The target was an SMI1/KNR4 family protein from Gammaproteobacteria.

Target sequence: MAKHNKSAMYKLNYKLVLRIIRDYFLIIKLPKDYTDYLAQTEVFFGETDFEFGGYFELEPLENIEEFNKDIQTGIYAPGFIAFGSDGGGEILAFDKSGKIYLLPLIGMSLNDAILIASSWHEFEQHILNP

Starting nanobody, numbered sequentially along the chain: QVQLVETGGGLVQAGGSLRLSCVASGGTSDINSMGWFRQAPGKERDFVAGITFVRGITYYQDSVKGRFTISRDNAKNTVYLQMNSLKPEDTAVYYCKAIVKTGRGPLSFDDVWGRGTLVTVSS

Predicted complex (target, then binder):
Amino acid sequence: MAKHNKSAMYKLNYKLVLRIIRDYFLIIKLPKDYTDYLAQTEVFFGETDFEFGGYFELEPLENIEEFNKDIQTGIYAPGFIAFGSDGGGEILAFDKSGKIYLLPLIGMSLNDAILIASSWHEFEQHILNP
Amino acid sequence: QVQLVETGGGLVQAGGSLRLSCVASGGTSDINSMGWFRQAPGKERDFVAGITFVRGITYYQDSVKGRFTISRDNAKNTVYLQMNSLKPEDTAVYYCKAIVKTGRGPLSFDDVWGRGTLVTVSS
């Protein structure tokens, strides 16, 4: 159970992949309305009334970089930053303009992104408080 | 732990059909999606089709849309790939993949792969 497998760490391609992921986060920043929300909330899950929204879970801000590294968003969906999931095989991600999409974990590709909100502000308005 | 076994590969003439099956066993309640990938000789493993388990949304590579159909039988923990109108360029080893939610630390998922089944499409 070694997350940093030694056999993969010395390959040149691995080093390039790590640099691409790091540069991705330096170029794409989380929207301010979302980081403001995270700074003021203790609620990291809920439901929305969007047709494709439903249940959602949010990654804490300190975990966003590791989350995207683990699911390799920077490789399979460049220009997106994942920030949550629906618990059912899709992740929630911002594009460069701050729109929110669902992306499938299996076979993640830009071509399969489903737009669900134009901003975090819009997404937040659809959250159903239990 | 989740294990995947593929069946249904074989030799078929162009224009023909095959149905692949992937049976999941082990901790199958943790699977959130399954799909098919393929690897042709000398090529990288490429996505073919996927299905998510809660919403049932299906996803396809553009080159197989309209010809391939992924489906799921929850009662048998089985995912199928119906391949119609097969072409020689569909020749590959087809791998089943599952995405499994883990209980470790931050929200995380593991990949589980089957051993693959060979599909050969002759002209």

All structures and outcomes described here were computed, and none was measured.

## Trial 1: R55Q

R55Q replaced a CDR2 arginine that formed a salt bridge with target D86 and hydrogen-bonded to the target backbone at F52 and G53. The modelled interface deteriorated relative to the starting design, which remained the running best. Glutamine lay against target F52 and hydrogen-bonded to D86, apparently too little compensation in this design.

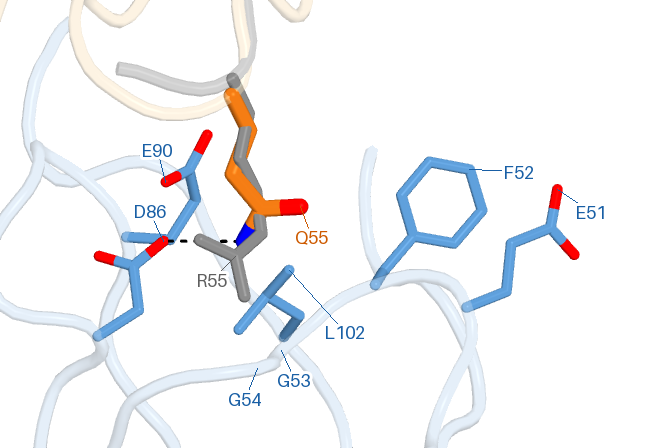
R55Q near target F52, G53 and D86, with the old side chain gray, the new one orange and target residues blue. In every panel, a dashed line is a polar contact in that particular model; the description keeps to bonds found in a majority of the models.

## Trial 2: M34Y

In CDR1, M34Y replaced a methionine that only grazed target I106. The result was a poorer modelled interface. Tyrosine was equally peripheral, and although binder R104 reached target F45, CDR2 lost contacts with target G53, D86 and G88. Position 34 usually faces the nanobody core, so the ring may have displaced neighbouring loops.

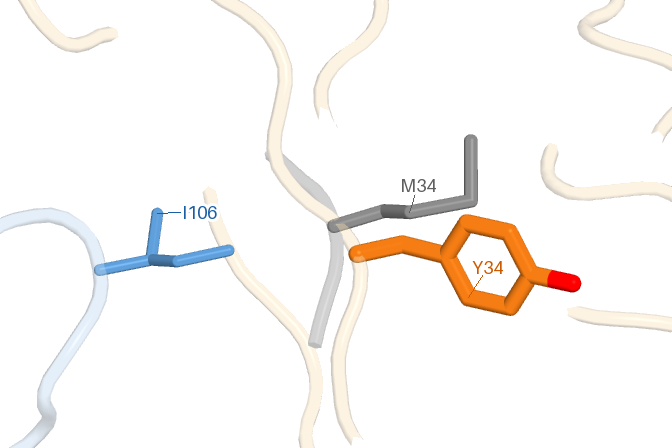
M34Y beside target I106.

## Trial 3: G105R/F109Y

G105R/F109Y altered CDR3, where the glycine had no stable partner and the phenylalanine rested on target L105. The modelled interface improved, and the variant became the running best. R105 formed salt bridges with target E59, E66 and D70 and lay along N63. Y109 kept target L105, added F67 and hydrogen-bonded to S85, while binder P106 and L107 also gained contacts. A cation suited this acidic patch and a hydroxyl suited the serine, so either replacement could have contributed.

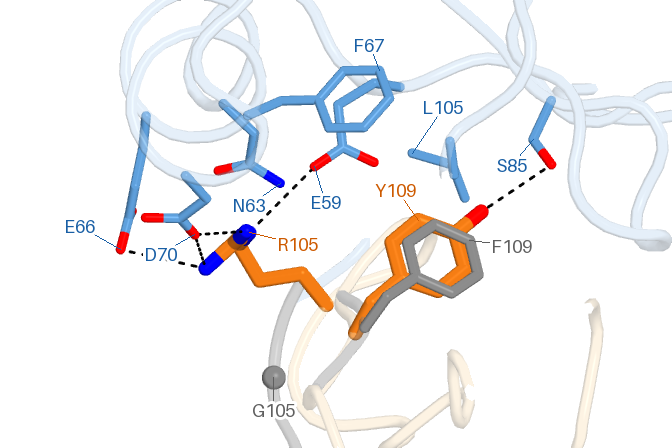
G105R/F109Y among target E59, E66, F67, D70, S85 and L105.

## Trial 4: Y59K

Y59K removed a CDR2 tyrosine that contacted target P104 and D112 and hydrogen-bonded to E90. With it, the modelled interface deteriorated. Lysine retained only D112, and binder F47 lost target I106. A flexible cation was probably a poor substitute for a ring against proline, even with acids nearby.

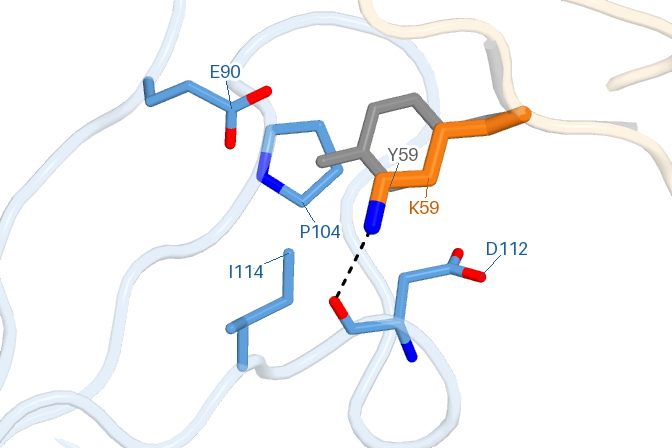
Y59K near target E90, P104 and D112.

## Trial 5: M34W

M34W put tryptophan in place of the methionine at the edge of target I106. The modelled interface deteriorated sharply. Tryptophan scarcely reached I106, and binder R55 lost its hydrogen bond to the backbone of target F52. As with tyrosine, aromatic bulk may have strained the nanobody interior.

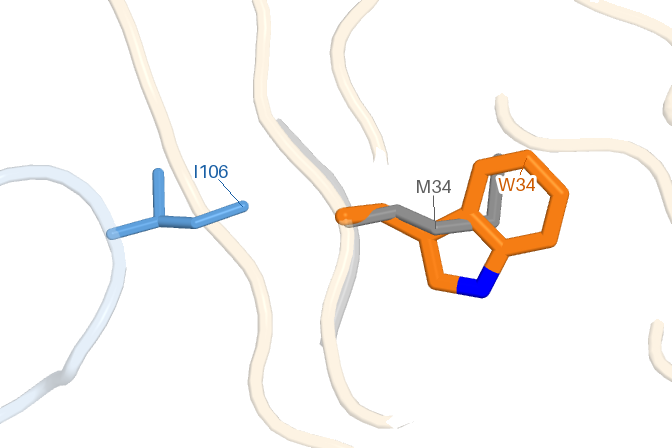
M34W beside target I106.

## Trial 6: G35L

G35L added a side chain to a CDR1 glycine in marginal contact with target I106. A large deterioration of the modelled interface followed. The binder could not be placed reliably, so crowding near I106 was only a plausible explanation.

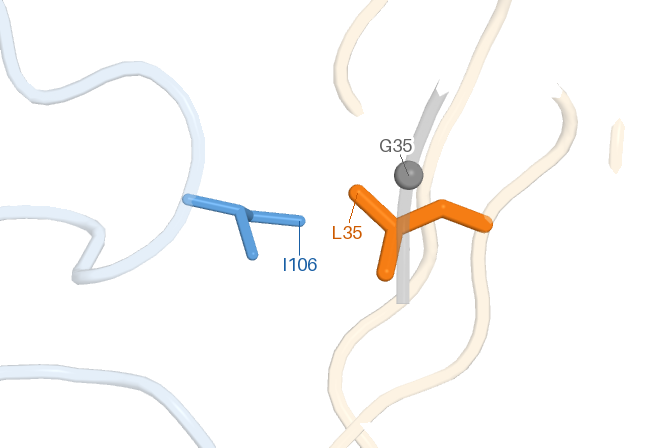
G35L beside target I106.

## Trial 7: N32V

N32V replaced a CDR1 asparagine lying against target G88 and G89. This improved the modelled interface, and N32V joined G105R/F109Y in the running best. Valine touched the same glycines, so the contacts alone did not explain the gain. A compact nonpolar side chain may have been easier to bury against this loop.

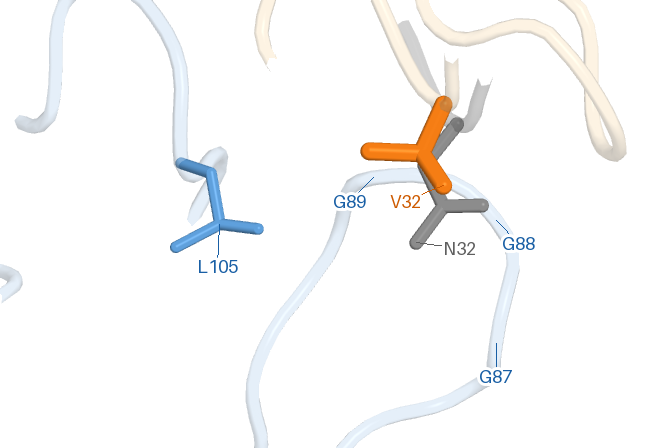
N32V against target G88 and G89.

## Trial 8: S108K

S108K changed a CDR3 serine with no persistent target contact. The modelled interface was essentially unchanged, and the replacement was not retained. Lysine formed salt bridges with target E66 and D70, but binder R105 lost contacts with target E59, N63 and E66. The cations may have competed for the same acidic surface.

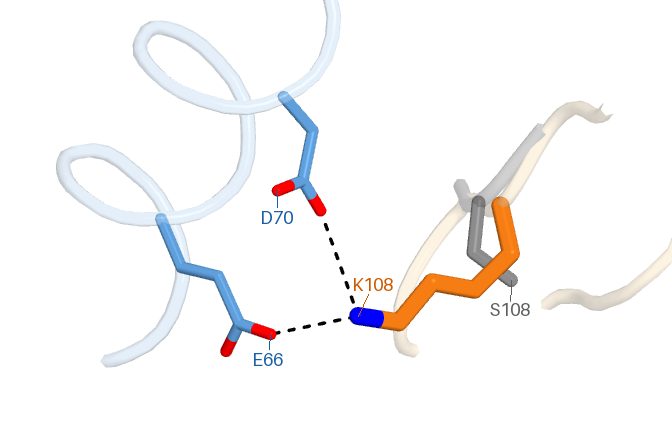
S108K near target E66 and D70.

## Trial 9: R55N

R55N replaced the arginine that now paired with target D86 and E90 and bonded to the backbone of F52 and G53. The modelled interface held level, leaving the running best in place. Asparagine made only a hydrogen bond to D86, which suggested that the charge was dispensable here. The contacts did not explain why glutamine had fared worse, though it was tested in an earlier design.

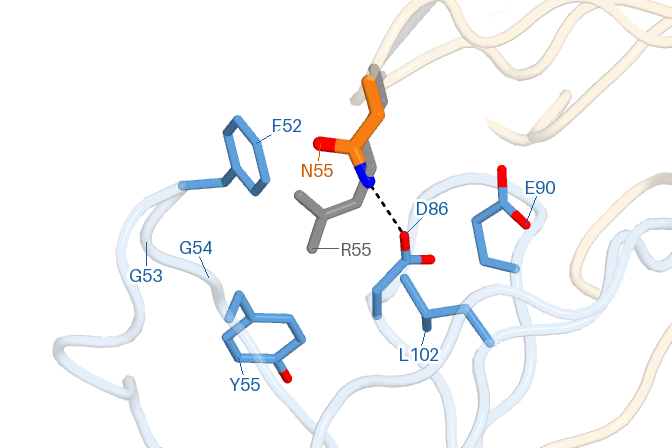
R55N near target F52, G53, D86 and E90.

## Trial 10: S33K/Y109L

S33K/Y109L replaced a CDR1 serine touching target I106 and the tyrosine engaging target F67, S85 and L105. The modelled interface deteriorated severely, and no dependable binding geometry emerged. Lysine may have crowded a hydrophobic site, and leucine lacked the ring and hydroxyl, but these effects could not be separated.

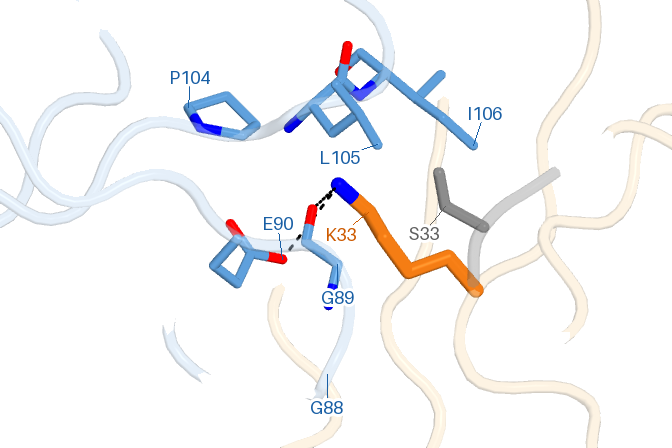
S33K near target E90, L105 and I106.

## Trial 11: G35R

G35R introduced arginine at the glycine bordering target I106. The deterioration of the modelled interface was large, and the binder's placement was uncertain. Since leucine had behaved similarly, lack of room seemed a likelier cause than charge.

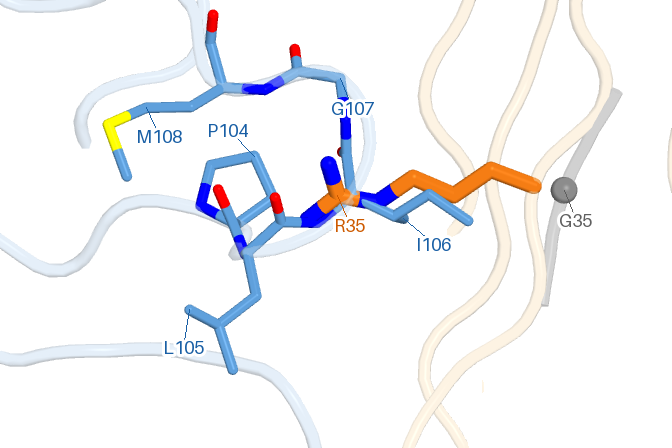
G35R laid onto the earlier design's pose, near target L105, I106 and G107.

## Trial 12: V54I

V54I enlarged a CDR2 valine resting on target G88. It made no appreciable difference to the modelled interface and was not carried forward. Isoleucine met the same glycine, its extra carbon apparently finding nothing further to cover.

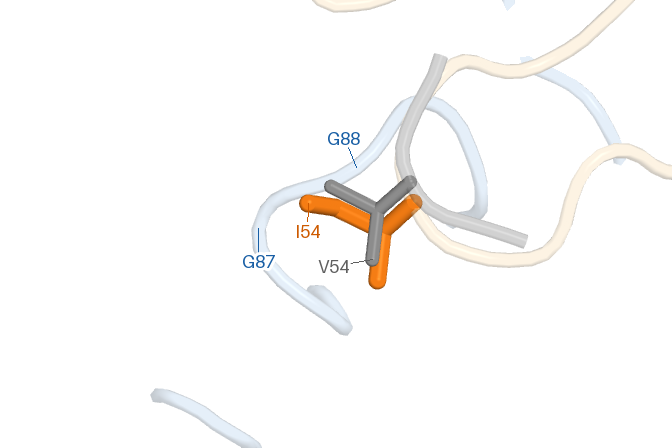
V54I beside target G87 and G88.

## Trial 13: K101R/P106T

In CDR3, K101R/P106T replaced a lysine paired with target E57 and a proline against target P60. The modelled interface neither improved nor deteriorated, so the running best stood. Arginine preserved the salt bridge, threonine merely brushed target E59 and N63, and binder R105 lost part of its network. Those losses were presumably minor or compensated.

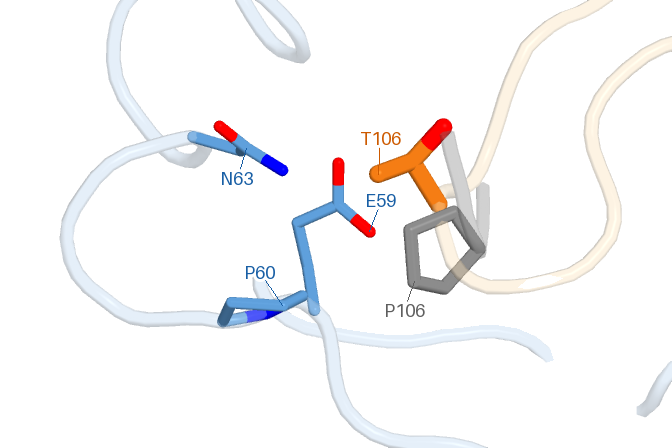
P106T near target E59, P60 and N63.

## Trial 14: I57P/L107I

I57P/L107I changed a CDR2 isoleucine on target F52 and a CDR3 leucine nestled among target E57, E59, F67, G84 and S85. The modelled interface stayed comparable, and neither replacement was kept. I107 reproduced the leucine's contacts, including its backbone hydrogen bond to E59. P57 left F52 and CDR2 lost hydrogen bonds, perhaps offset by binder R104 reaching target F45, Y55 and E57.

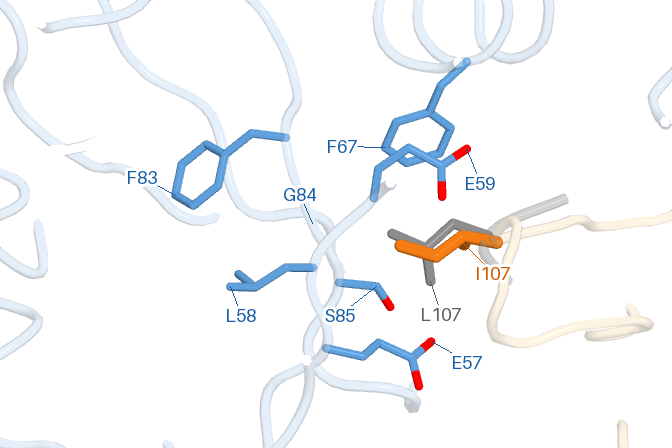
L107I among target E57, E59, F67, G84 and S85.

## Trial 15: Y59S/Y109G

Y59S/Y109G removed the tyrosine on target P104 and D112 and the one on target F67, S85 and L105. The modelled interface deteriorated markedly. Serine hydrogen-bonded to D112, glycine made no lasting contact, and binder S33 lost target I106. Reduced aromatic packing was the likely cause, although each position's share was unknown.

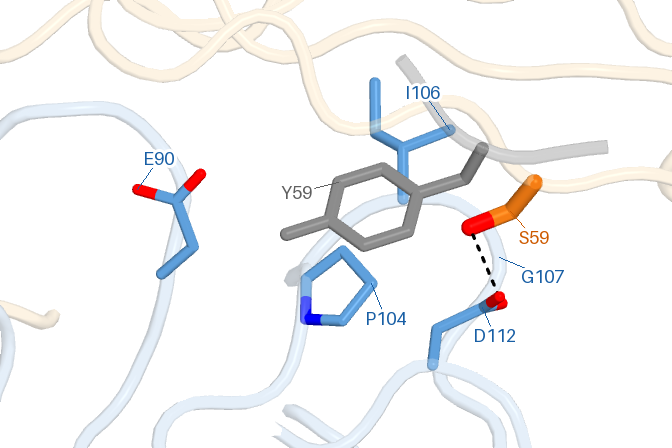
Y59S near target P104 and D112.

## Trial 16: R105T/P106W

R105T/P106W replaced the arginine bridging target E59 and D70 and the proline against target P60. Together they produced a poorer modelled interface. Threonine found no stable partner, tryptophan only skimmed target E59 and N63, and binder Y109 lost target F67. Losing the charge pairing probably mattered, though removing proline could also have reshaped the loop.

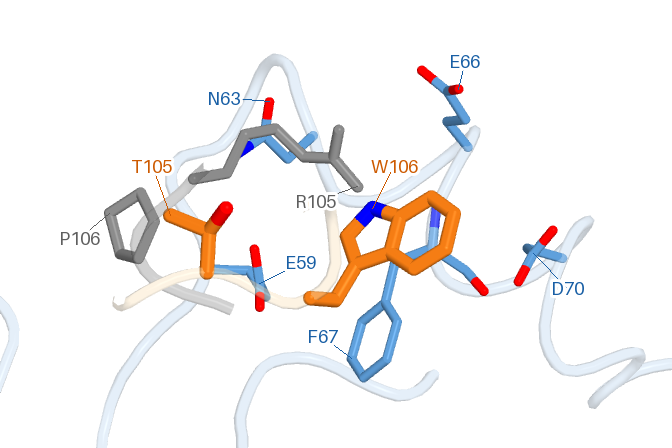
R105T/P106W near target E59, N63, E66 and D70, with the old binder laid onto the new pose.

## Trial 17: V32L/Y59H

V32L/Y59H altered the valine on target G88 and G89 and the tyrosine on target P104 and D112. Relative to the running best, the modelled interface deteriorated. Leucine touched only G88, whereas histidine kept the tyrosine's partners and hydrogen-bonded to the backbone of target I106. A looser fit at the glycines was one possible cause, but neither replacement was tested alone.

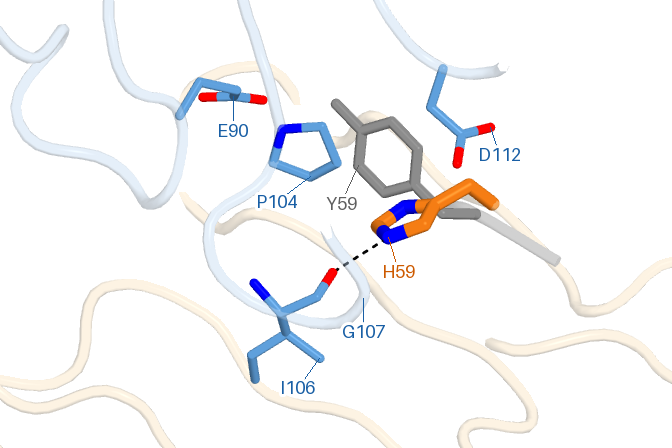
Y59H near target P104, I106 and D112.

## Trial 18: V32D/L107P

V32D/L107P replaced the same valine on the target's glycine loop and the leucine whose backbone bonded to target E59. The modelled interface deteriorated. Aspartate lost target G89, while proline, lacking an amide hydrogen, lost the bond to E59 as well as packing against F67 and G84. Binder R105 also shed contacts. Either replacement could have been responsible.

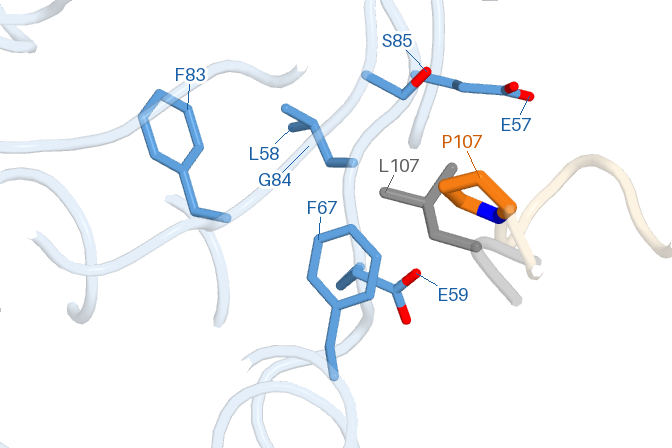
L107P among target E57, E59, F67, G84 and S85.

## The final design and the target's preferences

The overall best design carried N32V/G105R/F109Y. Its modelled interface was confidently predicted and greatly improved over the start.

Final sequence: QVQLVETGGGLVQAGGSLRLSCVASGGTSDIVSMGWFRQAPGKERDFVAGITFVRGITYYQDSVKGRFTISRDNAKNTVYLQMNSLKPEDTAVYYCKAIVKTGRRPLSYDDVWGRGTLVTVSS

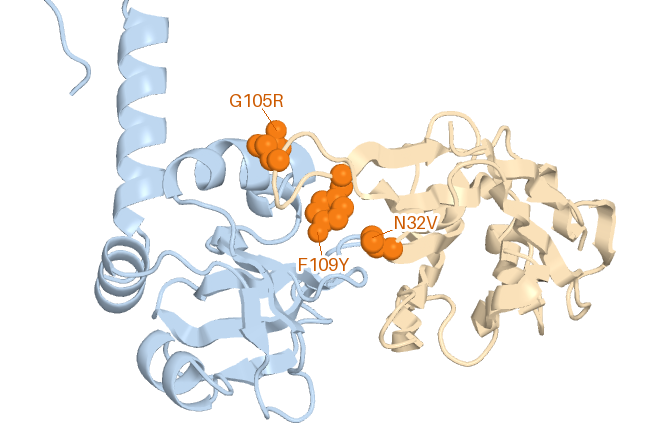
The final complex, with the target pale blue, the binder pale orange and the N32V/G105R/F109Y side chains as orange spheres.

In the binder's CDR3, the predictions favored arginine at 105 facing target E59 and D70, together with tyrosine at 109 against target F67, S85 and L105. They also supported a branched aliphatic residue at 107 with its backbone amide available to target E59. Elsewhere they favored compact valine at 32 against target G88 and G89, and tyrosine at 59 against target P104. Binder S33, F37, K97 and I99 surrounded target I106, although none was varied alone.

The predictions disfavored aromatic bulk at binder position 34, large side chains at 35, lysine at 59 and removal of both Y59 and Y109. Position 55 accepted arginine or asparagine, whereas glutamine fared worse. Neither an extra cation at 108 nor isoleucine at 54 brought any predicted benefit.